# Nanobody contacts with a FeoA-like domain

An arginine projects from a strand in the middle of the binding site, with other arginines and a few nonpolar side chains around it. The site belongs to the ferrous iron transporter FeoA-like domain-containing protein of Acidobacteriota, and the binder is a 118-residue nanobody. Every structure and binding effect described here is computed rather than measured.

Target sequence: MADSSTPVRLSQLRAGARARVHAADLAPEDTALLRAIGLTDRCVVRVCKAGEPCIVQVRATRIGLSGLVAGGIFVIPESLG

Starting nanobody: QVKLEESGGGLVQAGGSLRLSCAASGSLFSFSTVGWFRQAPGKEREFVADILISDGSTYYADSVKGRFTIYRDNYKNTVYLQMNSLKPEDTAVYYCNADDLDEDEDYWGQGTQVTVSS

Modelled complex:
Amino acid sequence: MADSSTPVRLSQLRAGARARVHAADLAPEDTALLRAIGLTDRCVVRVCKAGEPCIVQVRATRIGLSGLVAGGIFVIPESLG
Amino acid sequence: QVKLEESGGGLVQAGGSLRLSCAASGSLFSFSTVGWFRQAPGKEREFVADILISDGSTYYADSVKGRFTIYRDNYKNTVYLQMNSLKPEDTAVYYCNADDLDEDEDYWGQGTQVTVSS
């Protein structure tokens, strides 16, 4: 279906997956919040828990994202793809 | 560079226990996350458990929650996976993974076989 260079929604990844943030399609206030906590373009994230909420690790912090927010973040999977 | 080595696998009866170990040639605790994945024949590799090095918090796949415990021993440079109440569906090769999100690097061990007989 998608090849390894095709972005997917963060909400589609399984627990343990590692991915690089590609783009966000979110309301400006959500985008600003994510940038403030370090979830920016080309940032590497690890999914700790899939589903609702989606728990991701960004650097040394784990943060919870609603399914709607996680669905608006596009990533390129790097491991466990 | 960094080499990871798993040990502790083997054959065990359903309901039994095993403890897996992951050791490294370098400091295991310089990584962001150390954890375990497993792969059963004909299936994709799946997440089992991990530990966040910065604060020690742990996360588990739903299928193992309450039965498996991940923990570390800083003195031995080792991360352990205690597996209790083992089921035949836990049969798989278990891989240690060490992930350095800051350096955008990850490492995998060679795997250790766990076989749970009914």

Residues are numbered sequentially along each chain, without an antibody numbering scheme. The central arginine is target R46, which initially meets N97 and D99 of the binder's CDR3 loop. CDR1 lies against target Q57, CDR2 reaches target R62, and the framework covers target A15, G16 and L80. Each round mutates the current lead, the best binder so far, and is compared with it.

## CDR2 and CDR3 across the target strands

In round 1, L101F renders the binder less potent at binding the target, as predicted. L101 in CDR3 rests against target V44 and Q57, whereas the phenylalanine variant cannot be placed reliably. A rigid ring may fit this spot less well than a branched aliphatic chain. The starting design remains the current lead.

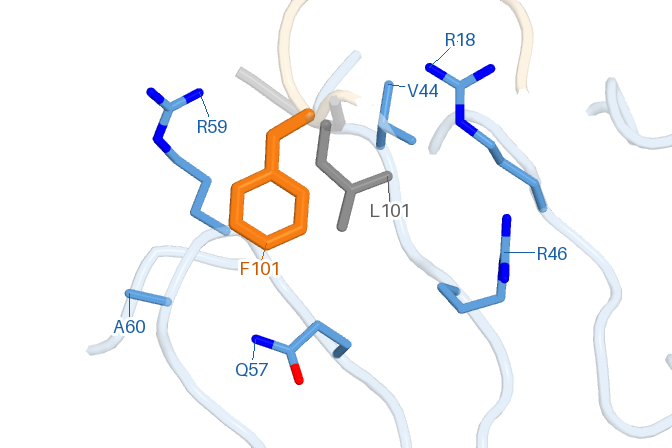
L101F near target V44, R46 and Q57, with the old side chain in gray, the new one in orange and target residues in blue. Here and below, any dashes link polar atoms that lie close in one sampled model; some don't hold up in repeat predictions, and the text doesn't count them.

As far as predicted binding goes, S57E in round 2 is detrimental. S57 in CDR2 only grazes target R62. Glutamate could in principle pair with that arginine, but no dependable complex emerges, so the contacts leave the loss unexplained. Serine stays.

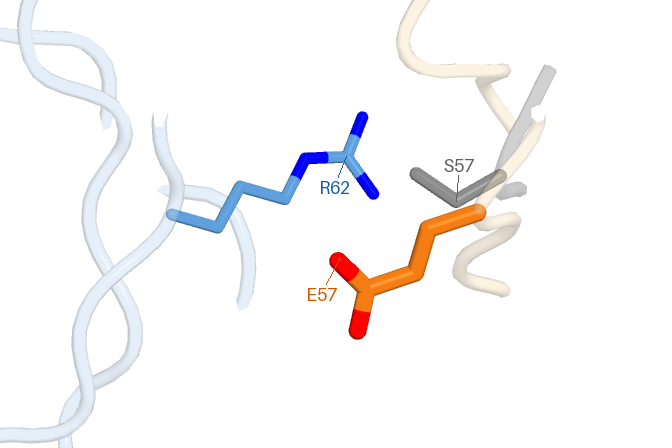
S57E beside target R62.

According to the structural model, L101Y in round 3 greatly decreases binding. Leucine's fit against target V44 and Q57 again gives way to an uncertain placement. Both aromatic replacements lose, which suggests limited room, and burying tyrosine's hydroxyl may add a further cost.

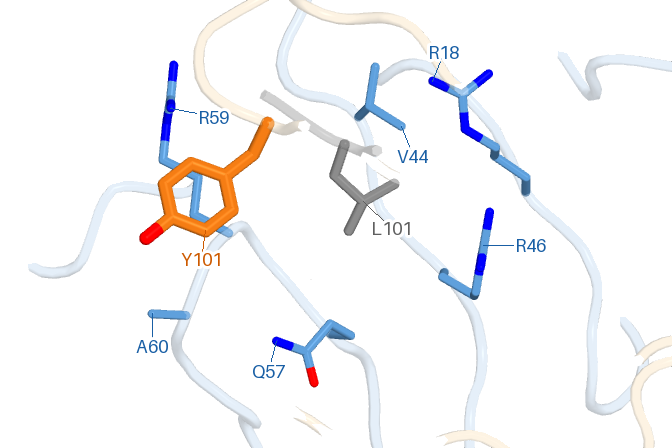
L101Y among target R18, V44, R46 and Q57.

In round 4, L52P is predicted to render the binder far less potent. L52 in CDR2 lies against target Q57 and R62, and the variant has no well-defined bound position. Proline restricts the backbone and lacks an amide hydrogen, so it may distort the start of the loop.

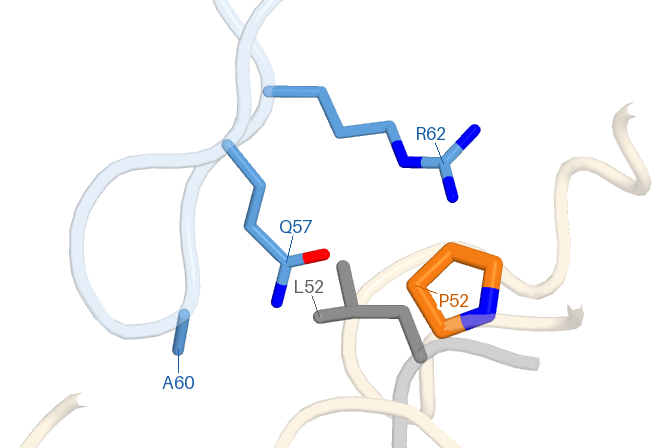
L52P near target Q57, A60 and R62.

For computed binding, D99K in round 5 is strongly detrimental. D99 forms salt bridges with target R18 and R46. The lysine variant yields no trustworthy structure, but a positive charge between these arginines would plausibly turn attraction into repulsion.

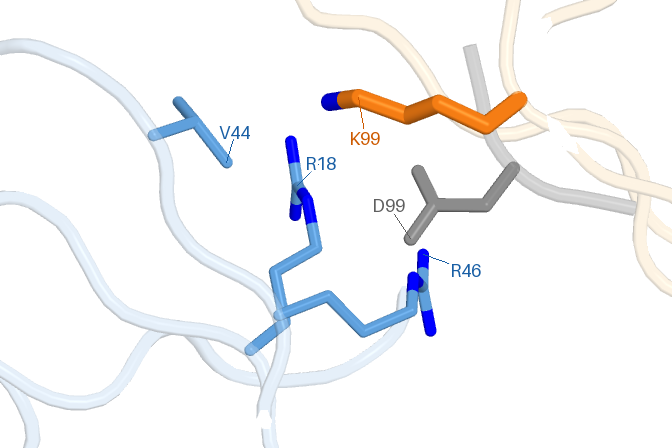
D99K beside target R18, V44 and R46.

In the model, round 6's combination of Y59L, N97V and L101F sharply decreases binding. In the current lead, Y59 covers target C48, K49 and I55, N97 hydrogen-bonds to target R46, and L101 meets target V44 and Q57. The variant's contacts cannot be established. L101F is unfavorable alone, and the smaller residue at 59 or the loss of the amide at 97 may add to the damage. The starting design is still the current lead.

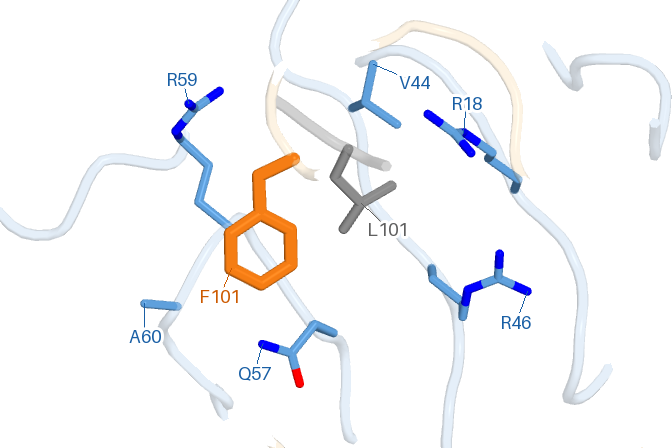
L101F, one of the round 6 mutations, near target V44, R46 and Q57.

## The loops around target R59 and R18

Round 7 combines L52A, D100N and D102S, which together are predicted to render the binder more potent. A52 only brushes target Q57 and R62, where leucine made firm contact. N100, like the aspartate before it, hardly reaches target R18, while S102 settles against target R59, which D102 only skimmed.

In CDR1, S32 gains contact with target Q57 and a hydrogen bond to the backbone of target R59, and T33 trades its hydrogen bond to target Q57 for packing. Smaller side chains may let the loops reseat, although this round cannot apportion the credit. All three mutations enter the current lead.

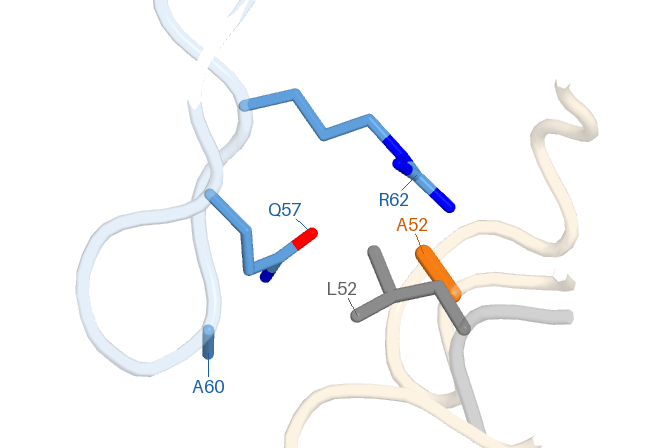
L52A, one of the round 7 mutations, near target Q57, A60 and R62.

Where modelled binding is concerned, the reversion S102D in round 8 is detrimental. Aspartate keeps serine's contact with target R59 and even adds a salt bridge, but binder L101 loses its contact with target R18. The new ion pair may come at the expense of the loop's overall fit. Serine is retained, and the result suggests that it contributes to the gain in round 7.

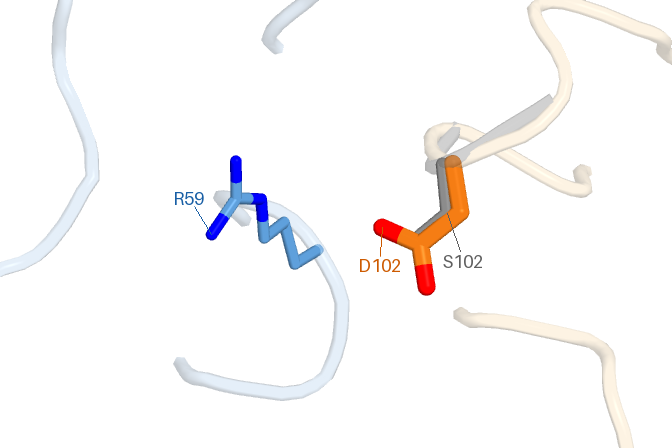
S102D beside target R59.

According to the model, D104R, E105L and D106E together decrease binding in round 9. D104 forms salt bridges with target R18 and R20, despite lying near the negative target E78. Arginine keeps the contact with target V44 and hydrogen-bonds to the backbone of target R42, but forfeits those bridges and puts a positive charge near target R20.

Binder position 105 remains at the fringe of target R18, and E106 preserves aspartate's contact with target R18 and salt bridge to target R46. Binder L101 loses touch with target R46. The charge reversal is a plausible cause, though it is not tested alone, and none of the mutations is kept.

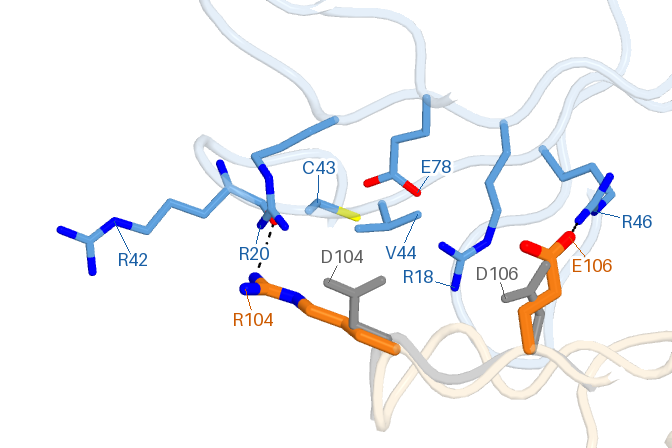
D104R and D106E among target R18, R20, R42, V44, R46 and E78.

## Contacts around target Q57, R46 and their neighbors

In round 10, S32T, A52L and D55S are expected to render the binder much less potent. Beforehand, S32 touches target Q57 and bonds to the backbone of target R59, A52 lightly meets target Q57 and R62, and D55 has no consistent partner. The variant has no reliable binding geometry. Added bulk at 32 and 52 may undo the seating reached in round 7, but the effects cannot be separated.

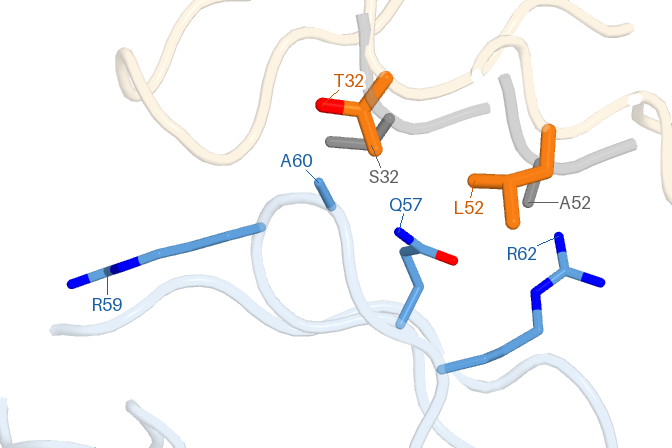
S32T and A52L near target Q57, R59, A60 and R62.

In terms of predicted binding, N97Y in round 11 is highly detrimental. It removes the amide that hydrogen-bonds to target R46 and leaves the complex poorly defined. A compact polar residue seems to suit this position, a reading also consistent with the valine-containing variant of round 6.

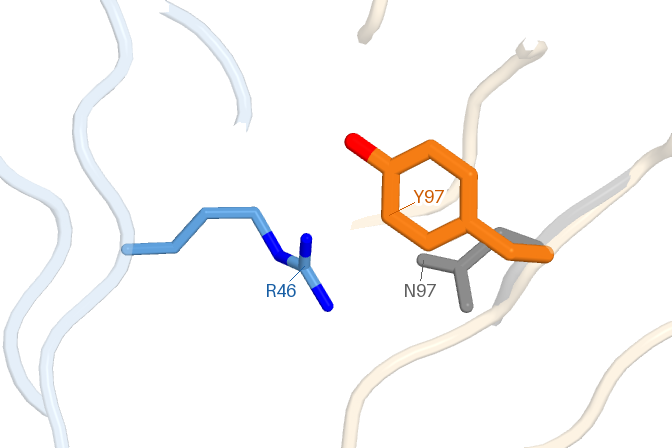
N97Y beside target R46.

The structural model indicates that S102H, in round 12, decreases binding. Histidine lies against target R59 just as serine does, so the contacts do not explain the difference. Since aspartate also loses here, serine's small size may be what matters.

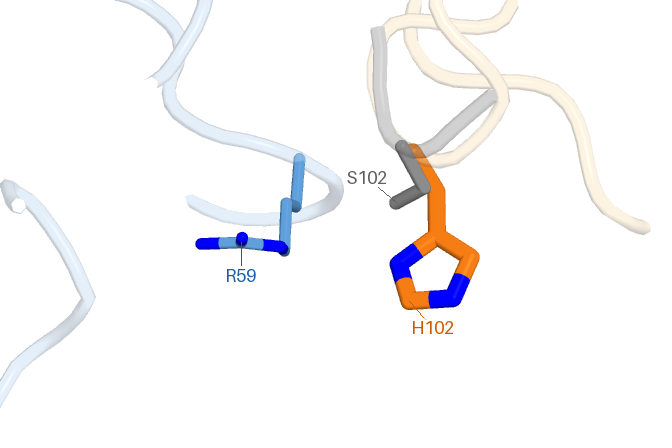
S102H beside target R59.

In round 13, S57L renders the binder far less potent in the prediction. In the current lead, S57 now hydrogen-bonds to target R62 through both its backbone and its side chain. Leucine scarcely reaches that arginine, and binder L101 also loses contact with target R46. Together with S57E, this points to a preference for a small, neutral, polar residue.

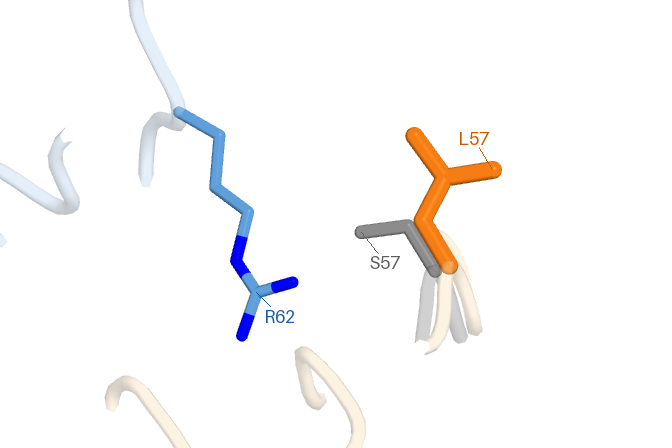
S57L beside target R62.

As far as computed binding goes, T33G in round 14 is severely detrimental. T33 rests on target Q57, and the glycine variant cannot be positioned with confidence. Removing the side chain probably sacrifices that contact and may loosen CDR1. The round 7 design remains the current lead.

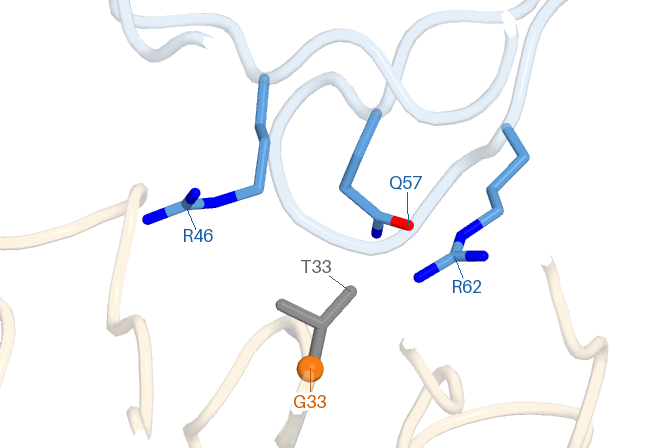
T33G near target R46, Q57 and R62.

According to the model, S32E in round 15 increases binding. Serine touches target Q57 and hydrogen-bonds to the backbone of target R59. Glutamate instead lies along target R59 and A60, with its own backbone bonding to target Q57. No salt bridge appears, so the benefit may come from the reach of the longer side chain.

Elsewhere, binder A52 gains contact with target R62, while T33 loses contact with target Q57, S57 loses its side-chain bond to target R62, and L101 leaves target V44. These mixed changes make the cause uncertain. E32 joins the current lead.

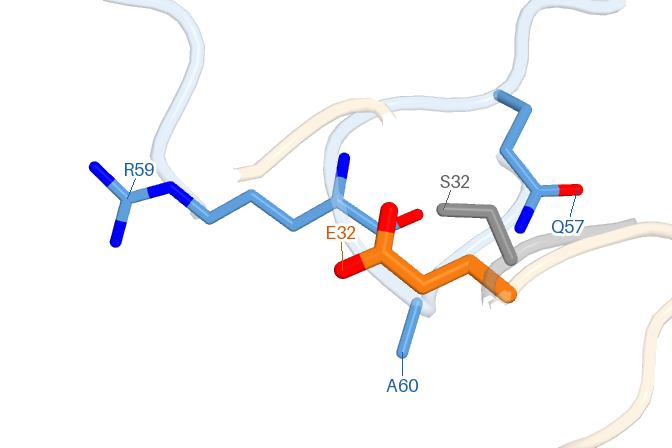
S32E near target Q57, R59 and A60.

In round 16, D50L is predicted to render the binder more potent. D50 in CDR2 forms a salt bridge with target R62, whereas leucine nestles against target R46 and C48. Target R62 finds other partners, a hydrogen bond from binder S54 and a salt bridge from binder D55, and binder T33 regains contact with target Q57.

The backbone hydrogen bonds from E32 to target Q57 and from S57 to target R62 disappear, as does the contact of Y59 with target K49. New nonpolar packing, with the arginine still paired, plausibly outweighs these losses. L50 is kept.

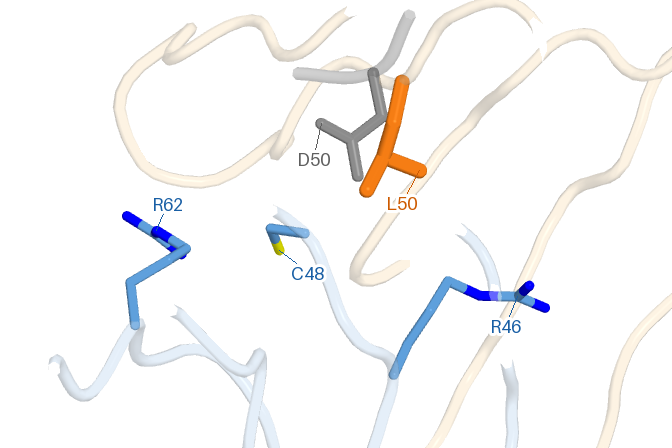
D50L among target R46, C48 and R62.

## The whole interface

The best design carries S32E, D50L, L52A, D100N and D102S. It is predicted to bind far better than the starting nanobody, and its interface is modelled with confidence.

Final nanobody: QVKLEESGGGLVQAGGSLRLSCAASGSLFSFETVGWFRQAPGKEREFVALIAISDGSTYYADSVKGRFTIYRDNYKNTVYLQMNSLKPEDTAVYYCNADNLSEDEDYWGQGTQVTVSS

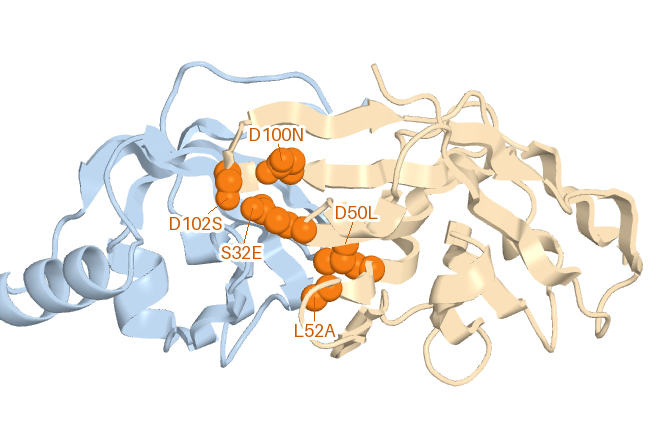
The final complex, with the target in pale blue, the binder in pale orange and side chains that differ from the start as orange spheres.

The predictions favor a binder that meets the target's arginines with well-placed acidic and polar groups. In CDR3, D99 pairs with target R18 and R46, D104 pairs with target R18 and R20, and N97 hydrogen-bonds to target R46. In CDR2, S54 and D55 engage target R62.

Between these polar contacts, the favored design packs leucine at 50 against target R46 and C48, and leucine at 101 against target R18, V44, R46 and Q57. T33 rests on target Q57, the long E32 on target R59 and A60, and aromatic Y59 on target C48, I55 and R62. Framework residues F37, R45, F47 and W108, never varied here, cover target A15, G16, L80 and G81. Serine is preferred at binder positions 57 and 102, and alanine appears to suit 52, though that evidence comes only from combined mutations.

The predictions disfavor aromatic rings at binder positions 97 and 101, proline at 52, glycine at 33, larger residues at 57 and 102, and positive charge at 99 and possibly 104. They also give no general reward for negative charge on this basic surface: serine at 102 and leucine at 50 each outperform an aspartate that forms a salt bridge.